# Design review: a minibinder against a Caenorhabditis japonica DUF19 protein

The starting design was a 77-residue, three-helix minibinder modelled against a DUF19 domain-containing protein from Caenorhabditis japonica, possibly one domain of a longer protein. Every structure and binding outcome described here was predicted by computation, and none came from an assay.

Target sequence: MRHSLKPFLLFVALFGLANGASLATHEDVNRNCTVSDAFKAFTCIFRFSDFLDKLSHLSKENKESITEFKRTCDSLQSCFDSVKCGHKEDEHRNVTEHMNTICTTVVYMYDDFGECMEKLEANNSTCFQQWTPLKKLHKSEEIDDEKLETLKKEMCTNIFGKEKCMKKEIIDECGEEKWNGAKKHFVALLKTSVPCELGELKM

Starting binder sequence: MTLKEIFLSLAHKAVVPLQKSAKNKNKEKLEKILEKLQKKFEKEISEEDNENELVKLAIKFYYEVIDAVMKLFVFLL

Predicted complex (target, then binder):
């Protein structure tokens, strides 16, 4: 059975969304909402549903699924930007940036990095198997706050495997340019989703 | 249709697709949370006649739905 990019990317996104996506009012965006704003807000909920649907159908063998996902990303982000009342400005900006980072990284993983991921999956090294240790959390294990904090620390330390063992494998199978791209996108997503300390990201 | 009836209809129509986007392990948990948010919204909006307050309730519902879905995102897949 081939390993899927979806569980890993979604876990990283969940940590960021669960910890950094809370919406609250702020004086800078605290104008009175209108009936038009309410209709826009309901539109955004519909677009969020479409985004989740297209995310769940992503496939690196189906280029059209990637294009459709990109469309829903743009549509949803535009909608979030259009509802500027009743939000705390800092949290509104964070949600928009988090969504943009999620969308950019997911597209990179399925488009530019897809062929490389296939090679890594085919090799199925011990490092690669341990690189996605969070697949076991999909087996109906409940995650409380203490376990979530432990998973965040583990993720910060081991984003590219224990002692960055995936760095060598990505370079060997796919080349240094692919490693630089993976590092850029995965670290950006991690920093947006999980507040890692600088020492945790070294190695 | 009144504004209240329109918002009630939109809330119902918006929640159903979100509940269906949940997959596997935690679909029931998201469904229950969204059902509770919809019922809360319906109760609050039924007790209000002022247009500005109806709008505030609709926007509050929007933020609560977005927050709930984002907090449970990984469990939707």
């Amino acid at each position: 059975m081939r390993h899927s990019l979806k569980p890993f990317l979604l876990f990283v996104a969940l940590f960021g969304l669960a910890n950094g996506a809370s919406l609250a009012t702020h004086e800078d965006v605290n104008r009175n909402c209108t009936v038009s704003d309410a209709f826009k807000a309901f539109t955004c909920i519909f677009r969020f549903s479409d985004f989740l649907d297209k995310l769940s159908h992503l496939s690196k063998e189906n280029k059209e699924s990637i294009t459709e996902f990109k469309r829903t990303c743009d549509s949803l982000q535009s909608c979030f930007d259009s509802v500027k009342c009743g939000h705390k400005e800092d949290e509104h900006r964070n949600v928009t940036e988090h969504m943009n980072t999620i969308c950019t990284t997911v597209v990179y993983m399925y488009d530019d990095f897809g062929e490389c991921m296939e090679k890594l999956e085919a090799n199925n090294s011990t490092c690669f198997q341990q690189w996605t240790p969070l697949k076991k959390l999909h087996k109906s294990e409940e995650i409380d706050d203490e376990k979530l904090e432990t998973l965040k620390k583990e993720m910060c330390t081991n984003i590219f495997g224990k002692e960055k063992c995936m760095k060598k494998e990505i370079i060997d199978e796919c080349g240094e340019e692919k490693w630089n791209g993976a590092k850029k996108h995965f670290v950006a997503l991690l920093k947006t989703s999980v507040p890692c300390e600088l020492g945790e990201l070294k190695m | 249709m009144t504004l209240k009836e329109i918002f009630l209809s939109l809330a119902h129509k918006a929640v159903v697709p979100l509940q269906k986007s949940a997959k596997n392990k935690n679909k029931e948990k998201l469904e229950k949370i969204l059902e509770k948010l919809q019922k809360k919204f319906e109760k609050e909006i039924s007790e209000e006649d002022n247009e500005n307050e109806l709008v505030k309730l609709a926007i509050k519902f929007y933020y609560e739905v977005i927050d709930a879905v984002m907090k449970l995102f990984v469990f939707l897949l």

The binder lay with helices 1 and 3 against a largely hydrophobic target helix. From helix 1, Ile6, Phe7, Leu10, Lys13 and Ala14 together covered the target's Phe39, Phe42, Ile45 and Phe46. Helix 3 ran from the target's Cys33 and Val35 past Phe48 to Leu55, while the binder's loop residue Lys25 reached target His138. Each step mutated the best design so far, called the working design, and was judged against it.

## 1. K13R, F61V and Y62Q

Together, K13R, F61V and Y62Q were predicted to diminish binding, and the starting design was retained. In helix 1, Arg13 rested on target Phe46 as lysine had. In helix 3, Phe61 had packed against target Phe42, which the smaller valine only grazed. Gln62 kept the tyrosine's contacts with target Ala41, Cys44 and Ile45 and added a hydrogen bond to His87. Removing two aromatic rings from a hydrophobic surface may have cost more than that bond returned, although the mutations were not separated.

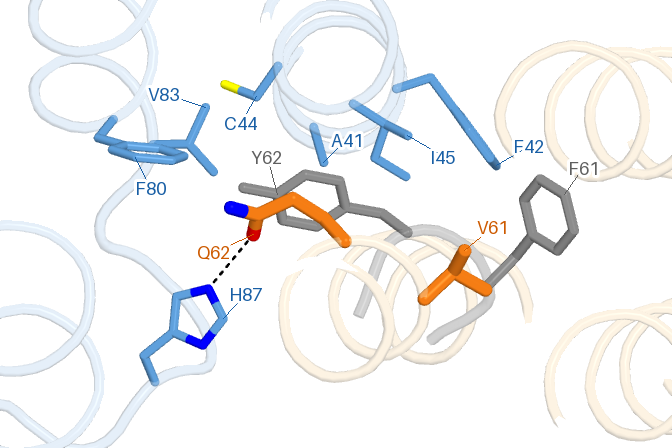
Y62Q and F61V near target Phe42, Ile45 and His87, with old side chains in gray, new ones in orange and target residues in blue. In every panel, a dashed line is a polar contact in that particular model; the text goes by what most predictions agree on, which may be fewer bonds.

## 2. E28K

E28K, in helix 2, brought a predicted gain and became part of the working design. Neither glutamate nor lysine made a steady contact with the target. Elsewhere, binder Lys27 met target His138, Leu10 met Phe46, and binder Phe41 met target Phe42. The charge reversal may have helped the binder settle, but direct contacts did not explain the result.

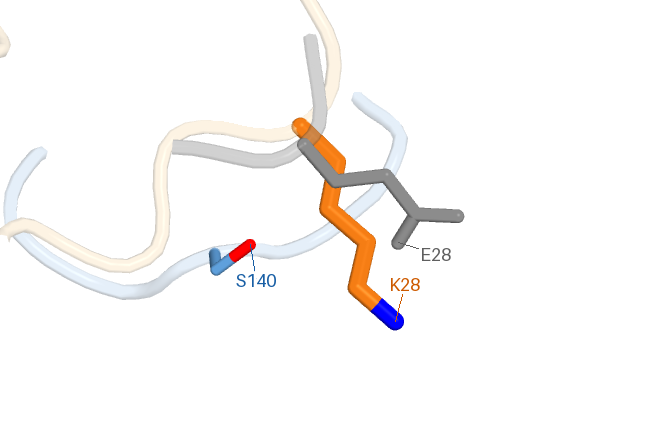
E28K near target Ser140, with the old binder laid onto the new pose.

## 3. L10V, K13I and F73Y

With L10V, K13I and F73Y, the modelled interface deteriorated, so none was kept. In helix 1, Leu10 had spanned target Phe39, Phe42 and Phe46, whereas valine reached only Phe42. Ile13 still lay on Phe46. In helix 3, Tyr73 held target Leu55 and Ile102 but lost Phe51. Shorter reach at position 10 and a hydroxyl in nonpolar surroundings at position 73 were both plausible costs.

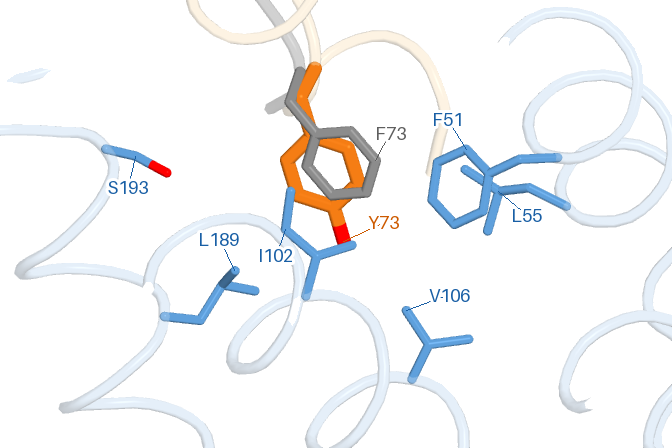
F73Y among target Phe51, Leu55 and Ile102.

## 4. A58H, M70D and L76M

The helix 3 mutations A58H, M70D and L76M produced a large predicted loss and were discarded. Met70 had packed against target Phe48, His98 and Met99. Aspartate left that site and hydrogen-bonded to the backbone of target Leu17 and Ala18. His58 touched target Ala38 instead of Phe42, and Met76 lost the leucine's faint contact with target Leu52. The pose shifted, pulling binder Ile6 and Phe7 off target Phe39. A charge at a largely hydrophobic site was a likely cause, though the bulky histidine could also have contributed.

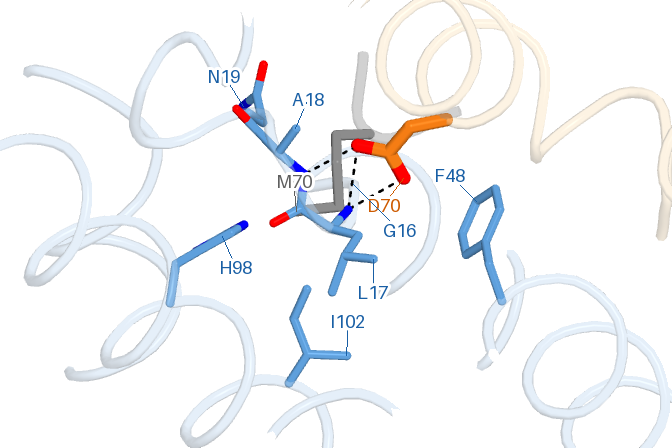
M70D with target Leu17, Ala18, Phe48 and His98.

## 5. F7M, K25L and Y63F

F7M, K25L and Y63F were predicted to be neutral as a group and were not adopted. Met7 in helix 1 kept target Phe42 but gave up Ala38 and Phe39, while binder Leu3 picked up Phe39. In the loop, Leu25 held target Ser56 and exchanged His138 for Leu52. Phe63 in helix 3 packed on target His87 just as tyrosine had, suggesting that the hydroxyl was dispensable.

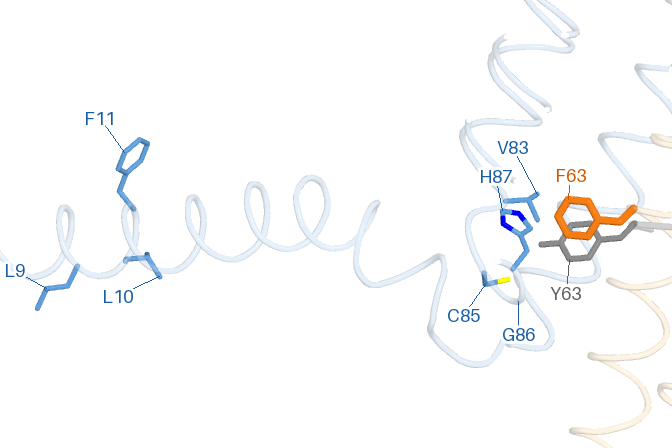
Y63F beside target Cys85 and His87.

## 6. K25E

The loop mutation K25E was predicted to be deleterious, leaving the working design unchanged. Lysine had lain against target Ser56 and His138, but glutamate only brushed Lys139 and Ser140. Binder Lys27 also lost target His138, Leu10 lost Phe46, and the salt bridge from binder Lys29 to target Asp145 disappeared. The cost may have come from unsettling these other contacts in this particular design.

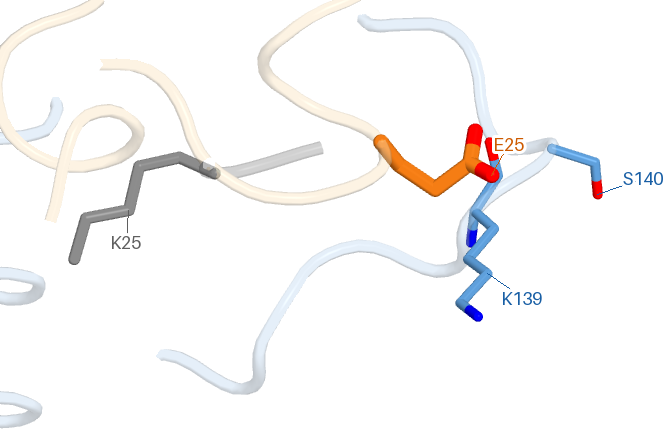
K25E near target Lys139 and Ser140, with the old binder laid onto the new pose.

## 7. A58V

A58V left predicted binding about the same and was not carried forward. Alanine in helix 3 had touched target Phe42, and valine reached Ala38 as well, while binder Phe41 lost its contact with Phe42. The site apparently had room for a slightly larger nonpolar group without rewarding it.

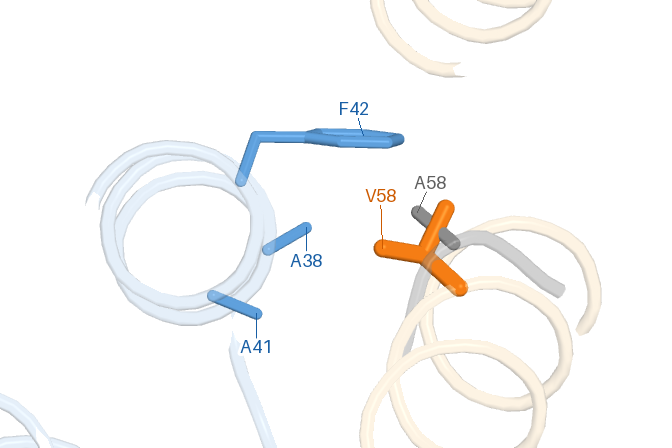
A58V beside target Ala38, Ala41 and Phe42.

## 8. A11I, A14G and F75L

No clear predicted gain or loss followed A11I, A14G and F75L, and the working design stood. In helix 1, Ile11 packed on target Phe42, which alanine had scarcely reached, while Gly14 loosened the hold on target Ile45 and Phe46. In helix 3, Leu75 kept target Leu148 but lost Leu137. The changes may have offset one another, or each may have mattered little.

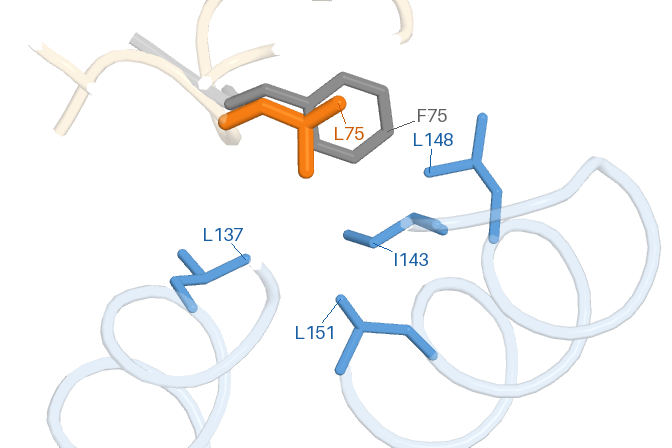
F75L near target Leu137 and Leu148.

## 9. K13V

K13V was predicted to be neutral and was set aside. Valine packed against target Phe46 from helix 1, as lysine, arginine and isoleucine had. This contact seemed to need only some aliphatic surface, with no requirement for a positive charge.

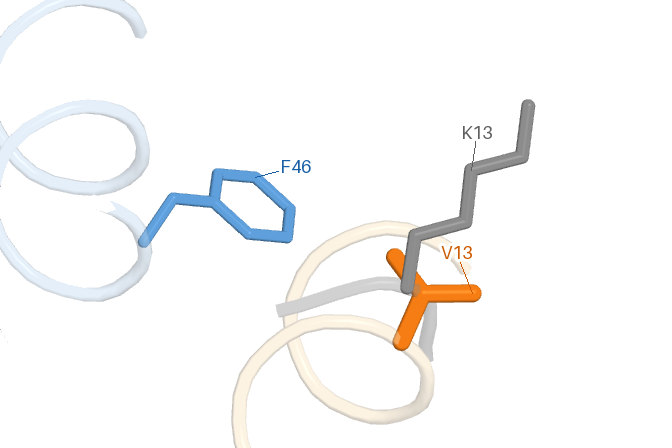
K13V against target Phe46.

## 10. L18V, N24K and D67S

The modelled interface held level with L18V, N24K and D67S, which were not retained. Val18 in helix 1 preserved the leucine's contact with target Ser49. Loop position 24 and helix 3 position 67 had no steady target contact before or after, which may explain why changing their charges was tolerated.

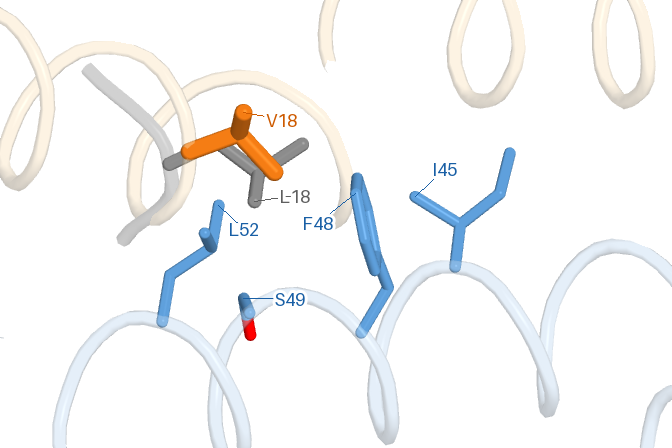
L18V near target Ser49 and Leu52.

## 11. A11S

A11S made little difference to predicted binding, so alanine stayed. Serine in helix 1 made fuller contact with target Phe42, while binder Phe41 lost its own. With isoleucine also tolerated in step 8, position 11 looked permissive.

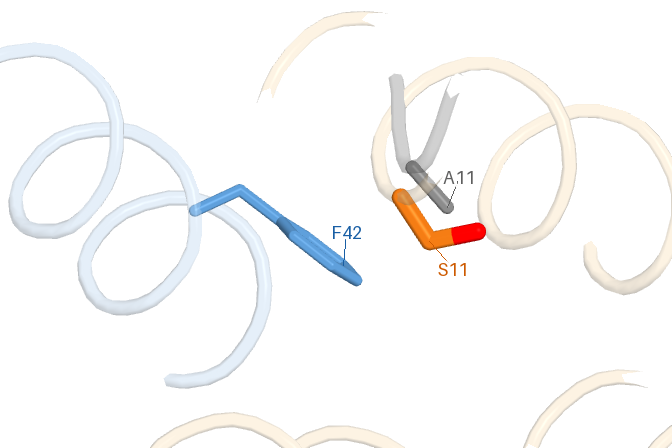
A11S beside target Phe42.

## 12. I6T

The binder carrying I6T was predicted to bind about as well as the working design and did not replace it. Threonine kept the isoleucine's contact with target Phe39 near the start of helix 1. Both side chains are β-branched, and threonine's methyl group probably supplied enough nonpolar surface.

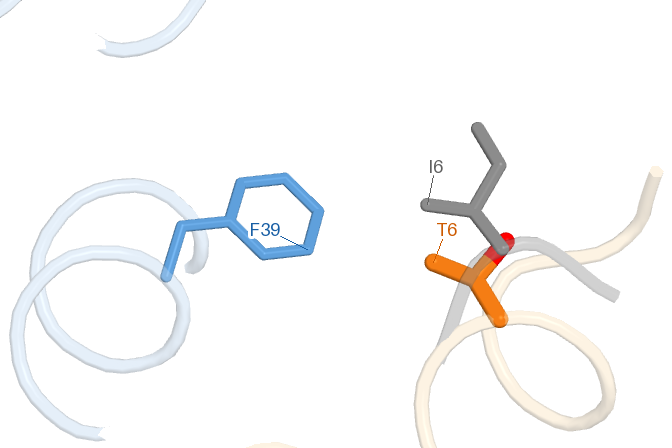
I6T against target Phe39.

## 13. K29L, I66F and M70L

K29L, I66F and M70L were predicted to boost binding, and all three entered the working design. In helix 3, Ile66 had touched target Phe48 and Phe80. Phenylalanine kept both and extended to Cys44, Ile45, Leu76 and Met99. Leu70 retained target Phe48, His98 and Met99, added Ile102, and made backbone hydrogen bonds with His98 and Ser193. In helix 2, Leu29 traded the salt bridge with target Asp145 for packing on Leu137. Fuller hydrophobic packing was the likely benefit, but no single mutation could be credited.

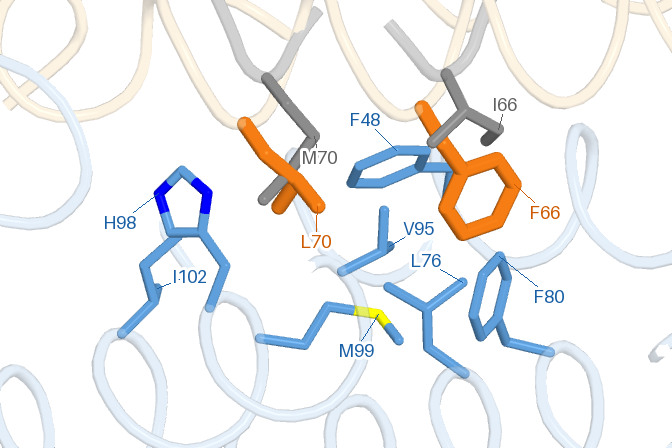
M70L and I66F among target Phe48, Leu76, Phe80, Met99 and Ile102.

## 14. L10I, F41E and F61L

Combining L10I, F41E and F61L caused a large predicted loss, and the mutations were dropped. Beforehand, binder Leu10 in helix 1 had packed on target Phe39 and Phe42, Phe61 in helix 3 on Phe42 and Ile45, and Phe41 in helix 2 had grazed Phe42. The variant could not be placed on the target with confidence, so no new contacts could be assigned. All three residues converged on the same target ring, and adding a charge while reshaping its neighbours may have disrupted that cluster or the binder's own fold.

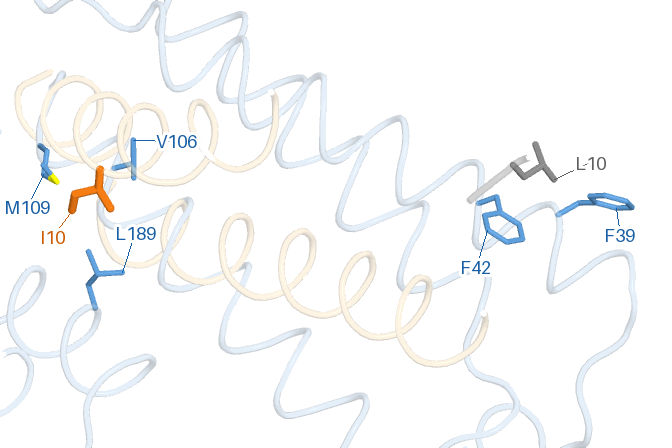
L10I near target Phe39 and Phe42, with the variant laid onto the earlier design's pose.

## 15. K28E, V55Y and Y62I

The variant with K28E, V55Y and Y62I was predicted to bind far worse and was not taken up. K28E reversed step 2 and removed a slight contact with target Lys139. In helix 3, Tyr55 touched target Cys33, Thr34 and Val35, as valine had. Ile62 kept target Ala41, Ile45 and Phe80 and gained Phe42, but lost Cys44 and Val83. The pose moved, taking binder Leu3 off target Val35, and Lys13 and Ala14 off Phe46. Extra bulk at position 55, the missing ring at 62 and the restored negative charge could each have contributed.

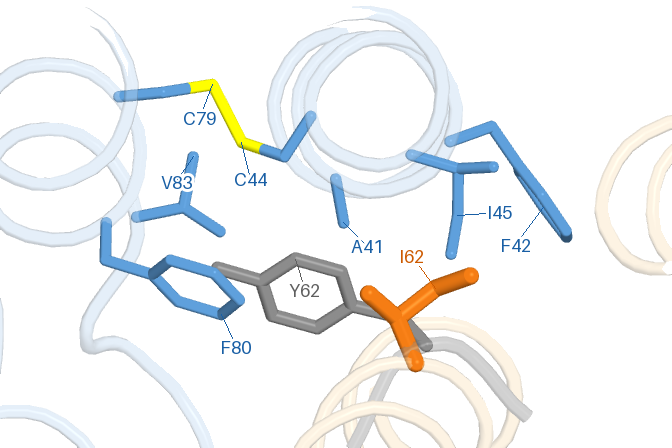
Y62I among target Ala41, Cys44, Ile45, Phe80 and Val83.

## 16. K25E

Applied to the newer working design, K25E was predicted to be neutral and was not kept. The loop lysine had hydrogen-bonded to the backbone of target Leu134 and packed on Lys136, while glutamate only skimmed Lys136, Leu137 and Lys139. The contrast with step 6 suggested a dependence on context. With leucine at binder position 29 there was no salt bridge to lose, and the fuller helix 3 packing may have made the loop less important.

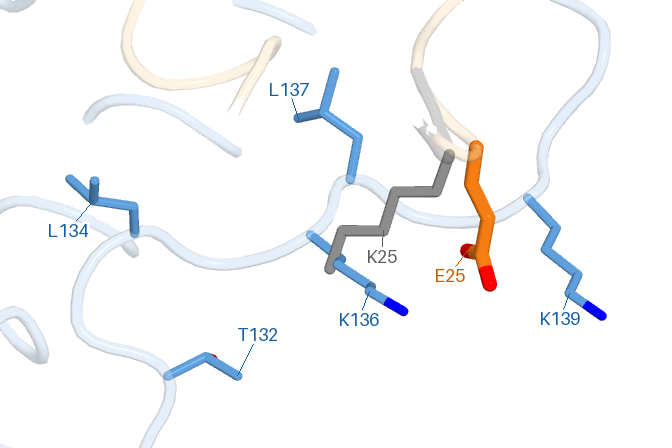
K25E near target Leu134, Lys136 and Lys139.

## The resulting design

The best design overall came from step 13 and carried E28K, K29L, I66F and M70L. It was predicted to bind better than the starting design, and its interface was modelled with confidence.

Final binder sequence: MTLKEIFLSLAHKAVVPLQKSAKNKNKKLLEKILEKLQKKFEKEISEEDNENELVKLAIKFYYEVFDAVLKLFVFLL

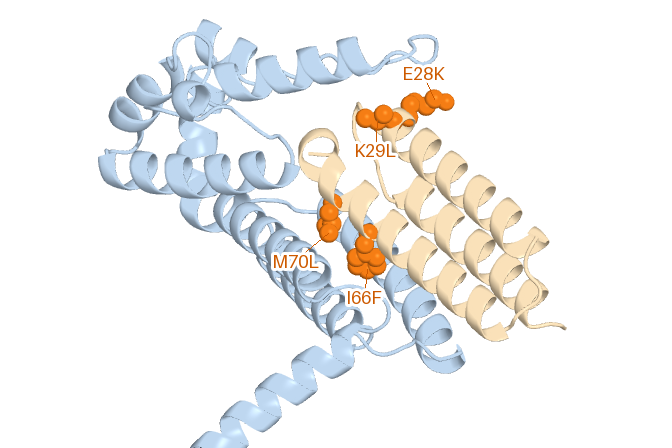
The whole final complex, with the target in pale blue, the binder in pale orange and side chains that differ from the start as orange spheres.

## What the predictions favored

The predictions favored broad hydrophobic packing from helix 3. Binder Phe66 and Leu70 filled the region around target Phe48, Phe80 and Met99, Phe73 lay against target Phe51, Leu55 and Ile102, and Val74 and Phe75 reached target Met155. Binder Leu10 and Phe61 covered target Phe42, and Tyr62 spanned target Ala41, Ile45 and Val83. Every replacement at binder positions 10, 61, 62 and 73 accompanied a predicted loss, though always alongside other mutations, so leucine at 10 and aromatic rings at the others remained the safer choices.

In helix 2, lysine was favored over glutamate at position 28, the only predicted gain traced to a single mutation, and Leu29 against target Leu137 belonged to the other favorable step. Binder positions 6, 11 and 13 accepted varied side chains, and position 58 took alanine or valine.

The changes to avoid, all seen within large predicted losses, included acidic residues at binder positions 41 and 70 and bulky rings at 55 and 58. Glutamate at position 25 was at best neutral. Overall, the models preferred well-fitted nonpolar side chains around target Phe42, Ile45 and Phe48, with charges kept at the margins.